# Minibinder design against a putative transcriptional regulator

The target is a putative transcriptional regulator, and the sequence used here may be a single domain of it.

Target sequence: MARNIKADTSLNISKLIEYKKLSSDAEFARFVGVSPALVSRWRKRNSYDIDKIVDAFPEVSIPWLLSGEGEMLKADAPIAQTSPENSARPLVSSDRDWVEIPLVPHRAKAGALSGFGDPCWEEDKQTMPVLIDKRLKGDYLLFEVSGDSMDDGTSTAFLDGDVLLCRVLPKSDWQYGIKRRRDTYCVVATEAEGIVLKEVVNHDKATNEITCHSLNSQYKDYSVKLDDVQGIFYVEELIKRRF

Starting binder, a three-helix design of 76 residues: SSLQRLFIRLYRVIANKLKKEKDEKSKELGKKEIDILTRVEKAKTKEEREELRKEMKELNKEVAKYEKEKEKEKKQ

Predicted complex (target, then binder):
């Protein structure tokens, strides 16, 4: 009985072309950063790479991309910062600004808080300035890595004390898939595990479970139902690491 | 604000996990944390919020002291 409607990707691509005032599939391909042959394949096979489209159109609704229903643009996204000239312009450092981003304080292994509750009062809120692309939308938090579960001994490890810029993934978006990139690193909040950093390696839509993987092989994978998850935050950038 | 509600939700996750620890002190701290967070959500005046802020600061000191004691014991 559940409505499991899949978007007409050819129609959606045409709507995005019209919205951005592009003149062709080739221009759309250049704007998204893919080959024209891939765009042709997307239209023919009724599927596209959501991540690549969202990267090029951060203001576009993921539910709309997936289902074709609802509004094309996000409800809270600023509109009208797109002109024809801006649609082709690469991002440059002059489009960034320093933004004070709230920090979730470091937690000890017992789960107790040094500085617990501080962000509940404006007088005590800890923030850090982070250089943010003004064109990107979303709510951001900083999380401090605790422990060694994501330390695999390589140059790509996450180390205890690392400060990560993370983007809030609203619950309304979880139904469309948590694993959206090859390497999907998330802060995941559950009562069973607390607030932990993991790689999400699978999202089973039938059971609505995500599989969380630790880069440190001494830690076992586990699955959790999204109904039991209190928050999911995509890791976007490592902001600070002490030596 | 929506950011404040998010932080309260995150801190409830942590406090509820503390309540599940075998260690009685950790359970006590988690219960105190939940109580304060619940009262913050229900507070209607600036005076109530300021009193709860003071309570939270005292709890944070107790938590920090306990965590240092636990770390010291594990290294021994």
């Amino acid at each position: 009985m559940a409505r499991n409607i899949k978007a007409d990707t050819s129609l959606n691509i045409s709507k995005l072309i019209e919205y951005k005032k592009l003149s062709s599939d080739a221009e759309f391909a250049r704007f998204v950063g893919v080959s024209p042959a891939l765009v042709s394949r997307w239209r023919k096979r009724n599927s596209y790479d959501i991540d690549k489209i969202v990267d090029a159109f951060p203001e576009v609704s993921i539910p709309w991309l997936l289902s074709g229903e609802g509004e094309m643009l996000k409800a809270d996204a600023p509109i009208a910062q797109t002109s024809p000239e801006n649609s082709a312009r690469p991002l440059v450092s002059s489009d960034r600004d320093w933004v004070e981003i709230p920090l979730v304080p470091h937690r000890a292994k017992a789960g107790a808080l040094s500085g617990f509750g501080d962000p509940c009062w404006e007088e005590d809120k800890q923030t850090m300035p982070v250089l943010i692309d003004k064109r990107l939308k979303g709510d951001y938090l900083l999380f401090e890595v605790s422990g060694d579960s994501m330390d695999d001994g390589t140059s790509t490890a996450f180390l205890d004390g690392d400060v990560l810029l993370c983007r809030v993934l609203p619950k309304s978006d979880w139904q469309y898939g948590i694993k959206r990139r090859r390497d999907t690193y998330c802060v995941v909040a559950t009562e069973a595990e607390g607030i932990v950093l993991k790689e999400v390696v699978n999202h089973d839509k039938a059971t609505n479970e995500i599989t969380c993987h630790s880069l440190n092989s001494q830690y076992k994978d586990y699955s959790v139902k999204l109904d039991d998850v209190q928050g999911i935050f995509y890791v976007e950038e490592l902001i600070k690491r002490r030596f | 604000s929506s950011l404040q509600r998010l932080f309260i939700r995150l801190y409830r996750v942590i406090a509820n996990k503390l309540k599940k620890e075998k260690d009685e002190k950790s359970k006590e701290l988690g219960k105190k944390e939940i109580d304060i967070l619940t009262r913050v959500e229900k507070a209607k005046t600036k005076e109530e919020r300021e009193e709860l802020r003071k309570e939270m600061k005292e709890l944070n000191k107790e938590v920090a002291k306990y965590e240092k004691e636990k770390e010291k014991e594990k290294k021994q």

The site combines hydrophobic target residues such as L141, I195 and F233 with a stretch from P102 to K125 and a turn around E191. Binder helix 1 lies across the site, with helices 2 and 3 alongside. Every structure and binding outcome here comes from computation, not experiment. Each variant is built on and compared with the current lead, initially the starting binder.

## L52M+E67R

Both positions lie in binder helix 3. L52 grazes target W121, and E67 brushes the target around A112. As a result of L52M+E67R, predicted affinity holds, and the lead is unchanged.

M52 remains marginal, while R67 meets A112 and hydrogen-bonds to the target's A110 backbone. A bond at the exposed rim may do little more than replace one to water.

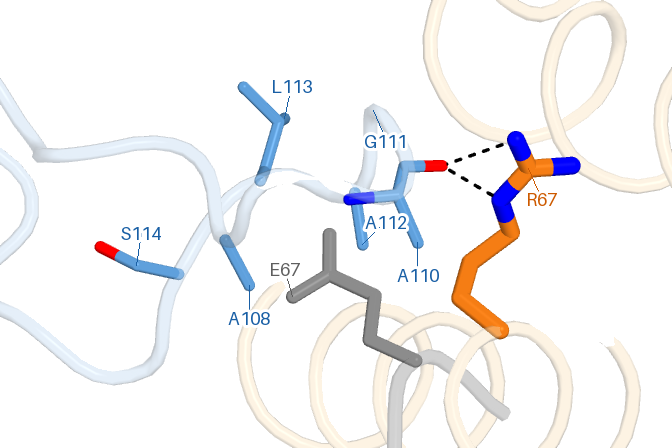
Binder substitution E67R near target A110, G111 and A112, with the old side chain gray, the new one orange and target residues blue. Only one of the repeated predictions is pictured each time, with dashes for its possible hydrogen bonds; the text counts only contacts that most of the models share.

## L10N

Binder L10, in helix 1, sits against target V104, F143, I195 and F233. For the L10N variant, the computed strength of binding shrinks sharply, so it is dropped.

No reliable bound arrangement emerges. Asparagine probably leaves this hydrophobic pocket underfilled and buries an amide without hydrogen-bond partners.

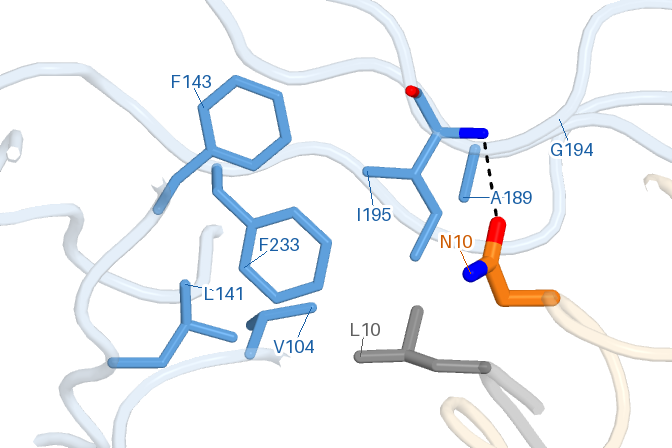
Binder L10N among target V104, F143, I195 and F233.

## K17Q+R49K

K17 in binder helix 1 lies against target E193 and G194, and the backbone of R49 in helix 3 hydrogen-bonds to target W121. With K17Q+R49K, the modelled complex seems more tightly bound, and this becomes the current lead.

Q17 keeps the G194 contact and hydrogen-bonds to the E191 backbone, while K49 rests against target C120. Glutamine's amide plausibly suits the turn's exposed backbone, but neither substitution is tested alone.

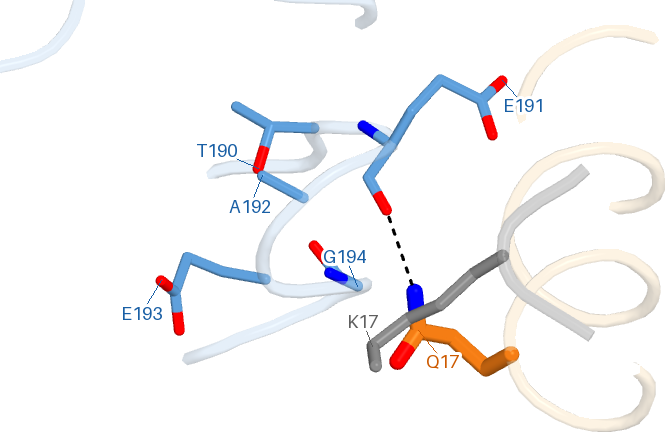
Binder K17Q beside the target turn from T190 to G194.

## L18D

In the current lead, L18 of helix 1 leans on target R107. Binding verdict, L18D in the binder: predicted to worsen, so L18 stays.

D18 forms a salt bridge with R107, but the binder shifts, and its V40 and R53 lose their packing against target W121. An exposed charge pair apparently cannot replace leucine's nonpolar contact, and aspartate is also a poor helix former.

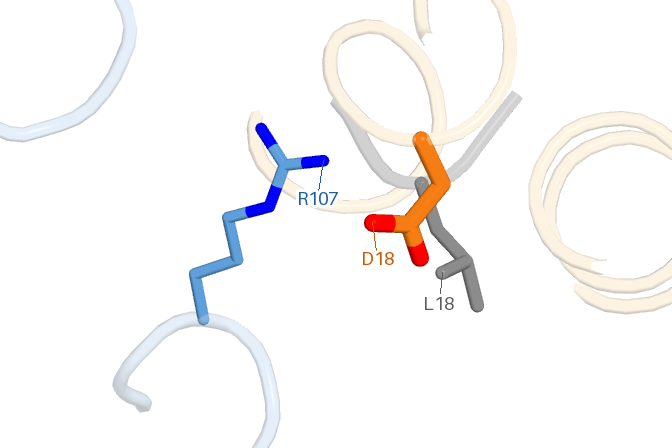
Binder L18D next to target R107.

## N16V

N16 in binder helix 1 touches and hydrogen-bonds to target E191. Variant N16V, scored against the target, shows a predicted gain in affinity and becomes the current lead.

V16 gives up the hydrogen bond but still touches E191. Elsewhere, binder F7 gains target P105 and binder M56 loses W121. A compact nonpolar group may fit the glutamate's aliphatic stem better than an amide does.

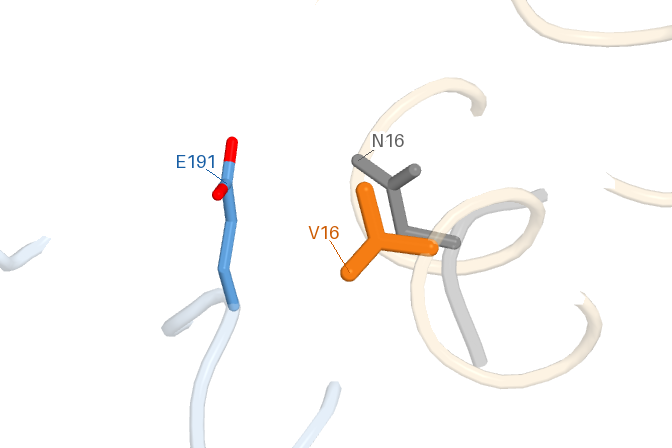
Binder N16V next to target E191.

## F7Y+K49W+R53L

Binder F7, in helix 1, nestles among target P102, L103, P105, P119, K125 and L141. In helix 3, K49 now skims target W121, while R53 lies against it and forms salt bridges with E123 and D124. As a result of F7Y+K49W+R53L, predicted affinity decreases, and the variant is set aside.

The binder shifts and Y7 retains only L141. W49 and L53 reach target D118, with L53 still on W121, but the salt bridges are gone. Either that loss or a hydroxyl crowding the pocket could be responsible.

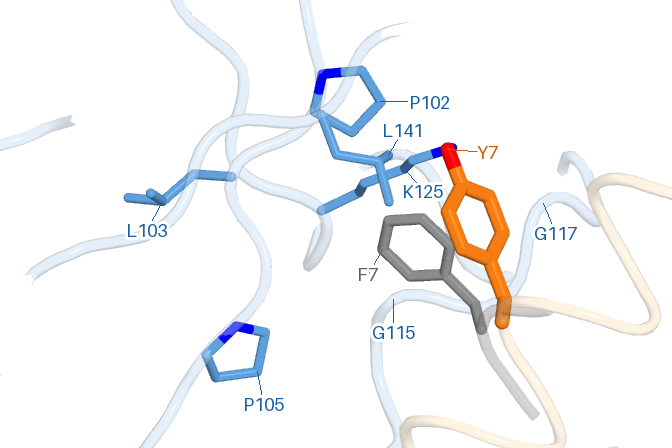
Binder F7Y among target P102, P105, K125 and L141.

## L3M+F7L

L3, at the start of binder helix 1, only just reaches target P102 and L141, beside the pocket holding F7. For the L3M+F7L variant, the predicted strength of binding persists, and the lead is unchanged.

M3 extends to target D139 and L141. L7 keeps P119, K125 and L141 but loses P102, L103 and P105. Leucine may be an adequate filler, or methionine may offset its smaller footprint.

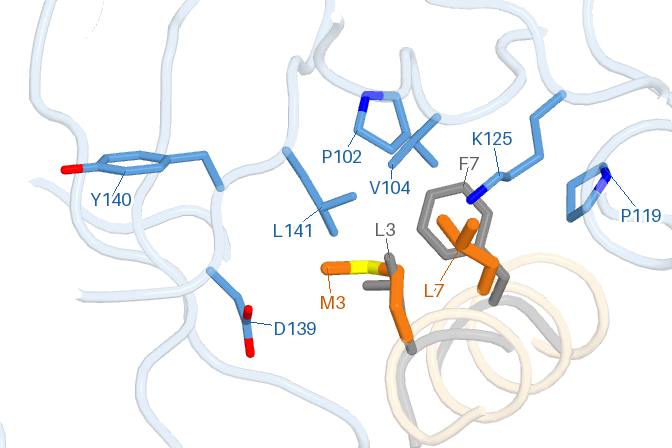
Binder F7L and L3M near target P119, K125, D139 and L141.

## V16Q+L18A+E21D

Binder V16 contacts target E191, L18 contacts R107, and the loop residue E21 has no lasting partner on the target. With V16Q+L18A+E21D, the modelled complex seems more loosely bound, so none is kept.

Q16 still meets E191, A18 hardly reaches R107, and D21 stays off the interface. Losing leucine's bulk would fit the L18D result, though the return to an amide at position 16 may also cost something.

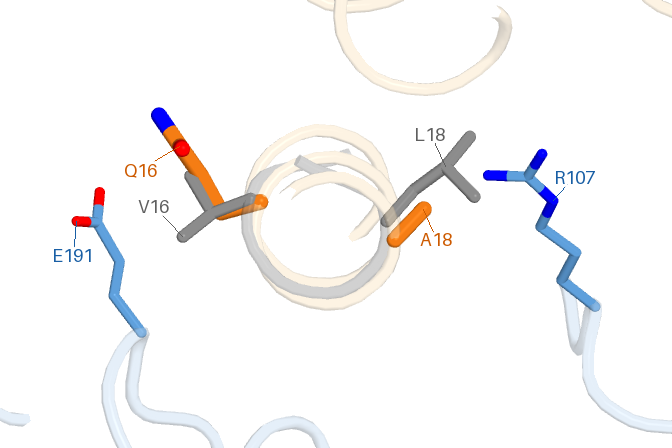
Binder V16Q and L18A with target E191 and R107.

## L3M+Q4G+K65E

Binder L3 skims target P102 and L141, its neighbor Q4 hydrogen-bonds to the target's C120 backbone, and K65 in helix 3 makes no regular target contact. Binding verdict, L3M+Q4G+K65E in the binder: predicted to improve, making this the current lead.

M3 again reaches D139 and L141, while G4 and E65 do not engage the target. Binder E33, N60 and V63 gain contacts with target L113, A112 and G111, respectively. The binder may settle more closely along that stretch, but no single substitution can be credited.

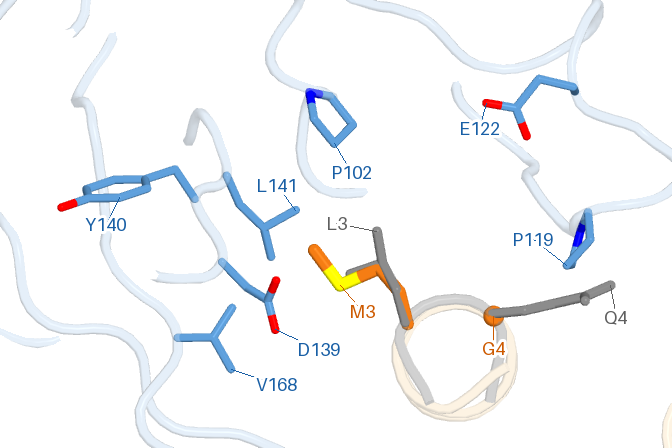
Binder Q4G and L3M near target P119, D139 and L141.

## L18V+K20F

Binder L18 rests on target R107, and K20, late in helix 1, hydrogen-bonds to the backbone of target E191 and A192. Variant L18V+K20F, scored against the target, shows a large predicted loss in affinity and is discarded.

The binder cannot be placed with confidence. Phenylalanine cannot donate lysine's hydrogen bonds, and valine is shorter than leucine, so either could contribute.

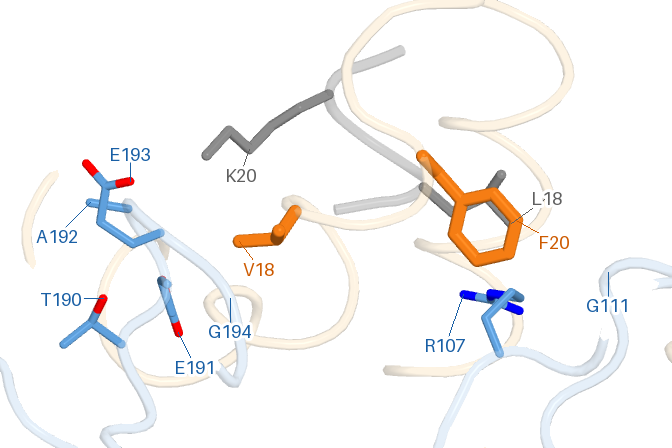
Binder K20F and L18V overlaid on the earlier design's pose, near target E191, A192 and R107.

## R12L+L18K+K49A

Binder R12 in helix 1 grazes target E191, L18 lies on R107, and K49 brushes W121. As a result of R12L+L18K+K49A, predicted affinity decreases steeply, and the lead stands.

There is no dependable model of the complex. Repulsion between K18 and R107 is a plausible cause, although the other substitutions also remove positive charge near acidic parts of the target.

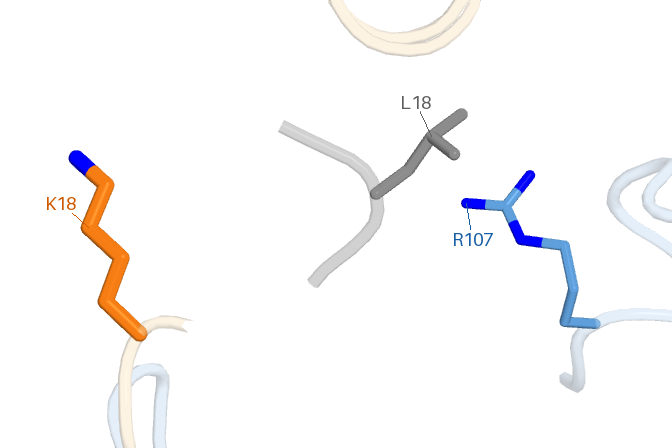
Binder L18K overlaid on the earlier design's pose, beside target R107.

## F7I

In the current lead, binder F7 contacts target P102, P105, K125 and L141. For the F7I variant, the computed strength of binding shrinks greatly, so F7 stays.

I7 only skims P119, K125 and L141. Binder L10 also loses P105, and I14 loses H106 and its backbone hydrogen bond to R107. Since leucine was tolerated alongside L3M, shape seems to matter: isoleucine branches next to the backbone and probably fits the pocket poorly.

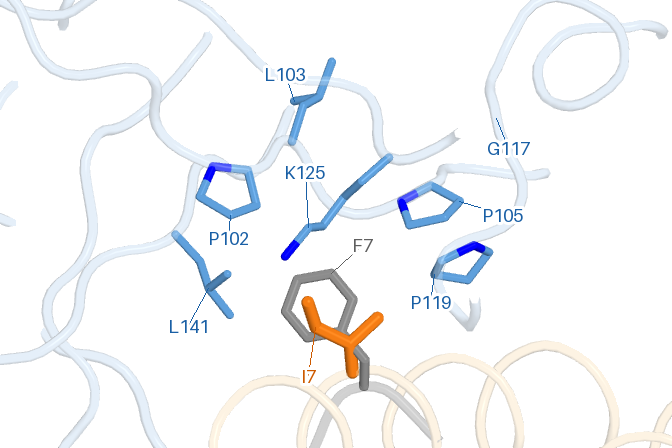
Binder F7I among target P102, P105, P119, K125 and L141.

## E50L+V63L

In binder helix 3, E50 lightly touches target W121 and V63 sits against G111. With E50L+V63L, the modelled complex seems more loosely bound, and neither is kept.

L50 meets target C120, but L63 leaves G111 and only grazes R107. Binder E67 loses A110, and the I14 bond to R107 disappears. The larger leucine may prop the helix away from the target, though its effect is not isolated.

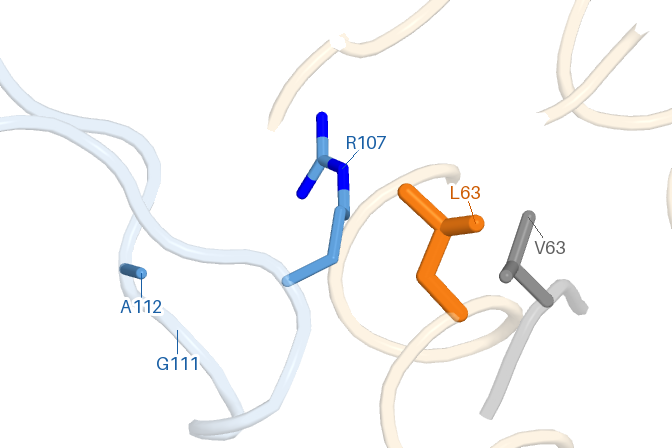
Binder V63L near target R107, G111 and A112.

## L10Y

Binder L10 now lies among target P105, I195 and F233. Binding verdict, L10Y in the binder: predicted to worsen severely, so L10 stays.

No convincing complex forms in the model. Tyrosine is probably too bulky and, like asparagine, brings a polar group into a nonpolar pocket.

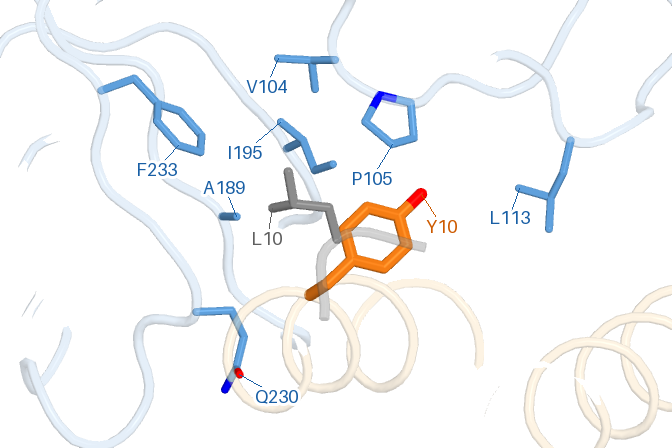
Binder L10Y overlaid on the earlier design's pose, among target P105, I195 and F233.

## I8L+Q17Y

In binder helix 1, I8 now has no consistent target contact, while Q17 touches G194 and hydrogen-bonds to the E191 backbone. Variant I8L+Q17Y, scored against the target, shows a large predicted loss in affinity and is dropped.

The binder's placement becomes uncertain. I8L is conservative, so the likelier cause is a rigid ring replacing the amide against the turn.

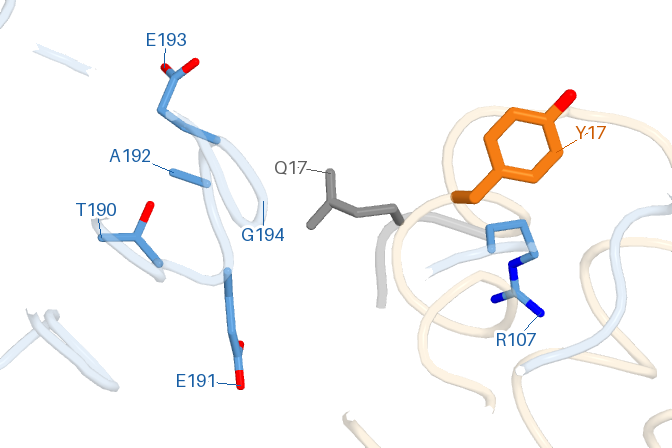
Binder Q17Y overlaid on the earlier design's pose, beside target E191 and G194.

## Final design

The best design carries L3M+Q4G+N16V+K17Q+R49K+K65E. It is predicted to bind far better than the starting binder, with a confidently modelled interface.

Final sequence: SSMGRLFIRLYRVIAVQLKKEKDEKSKELGKKEIDILTRVEKAKTKEEKEELRKEMKELNKEVAEYEKEKEKEKKQ

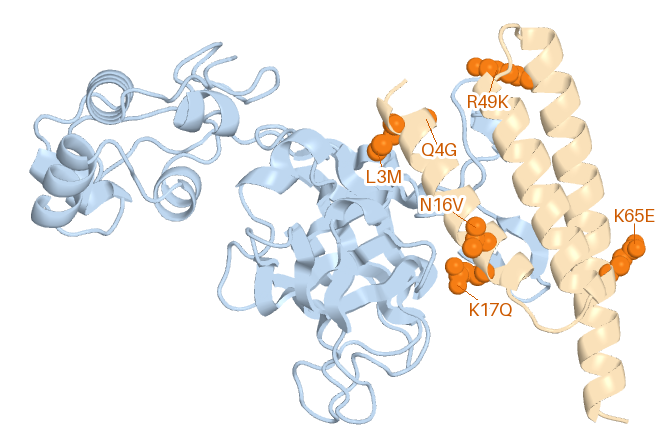
The final complex, with the target pale blue, the binder pale orange and side chains that differ from the start as orange spheres.

## What the target wants from a binder

The predictions favor a hydrophobic face on binder helix 1, formed by M3, L6, F7, L10, Y11, V13 and I14. Shape matters at its center: leucine at 10 rather than asparagine or tyrosine, and phenylalanine, or possibly leucine, at 7 rather than isoleucine.

At the target's E191 turn, they favor a compact nonpolar residue at binder position 16 and, on evidence from combined substitutions, flexible hydrogen-bond donors such as Q17 and K20. Aromatic rings at 17 or 20 are best avoided. Against target R107, leucine at 18 is preferred, as every variant with a charged or smaller residue there fares worse.

In helix 3, the predictions more tentatively favor keeping R53 against target W121 and D124, and a small side chain at 63 against G111. A new salt bridge or hydrogen bond at the rim is no guarantee of a predicted gain, especially when it costs nonpolar packing.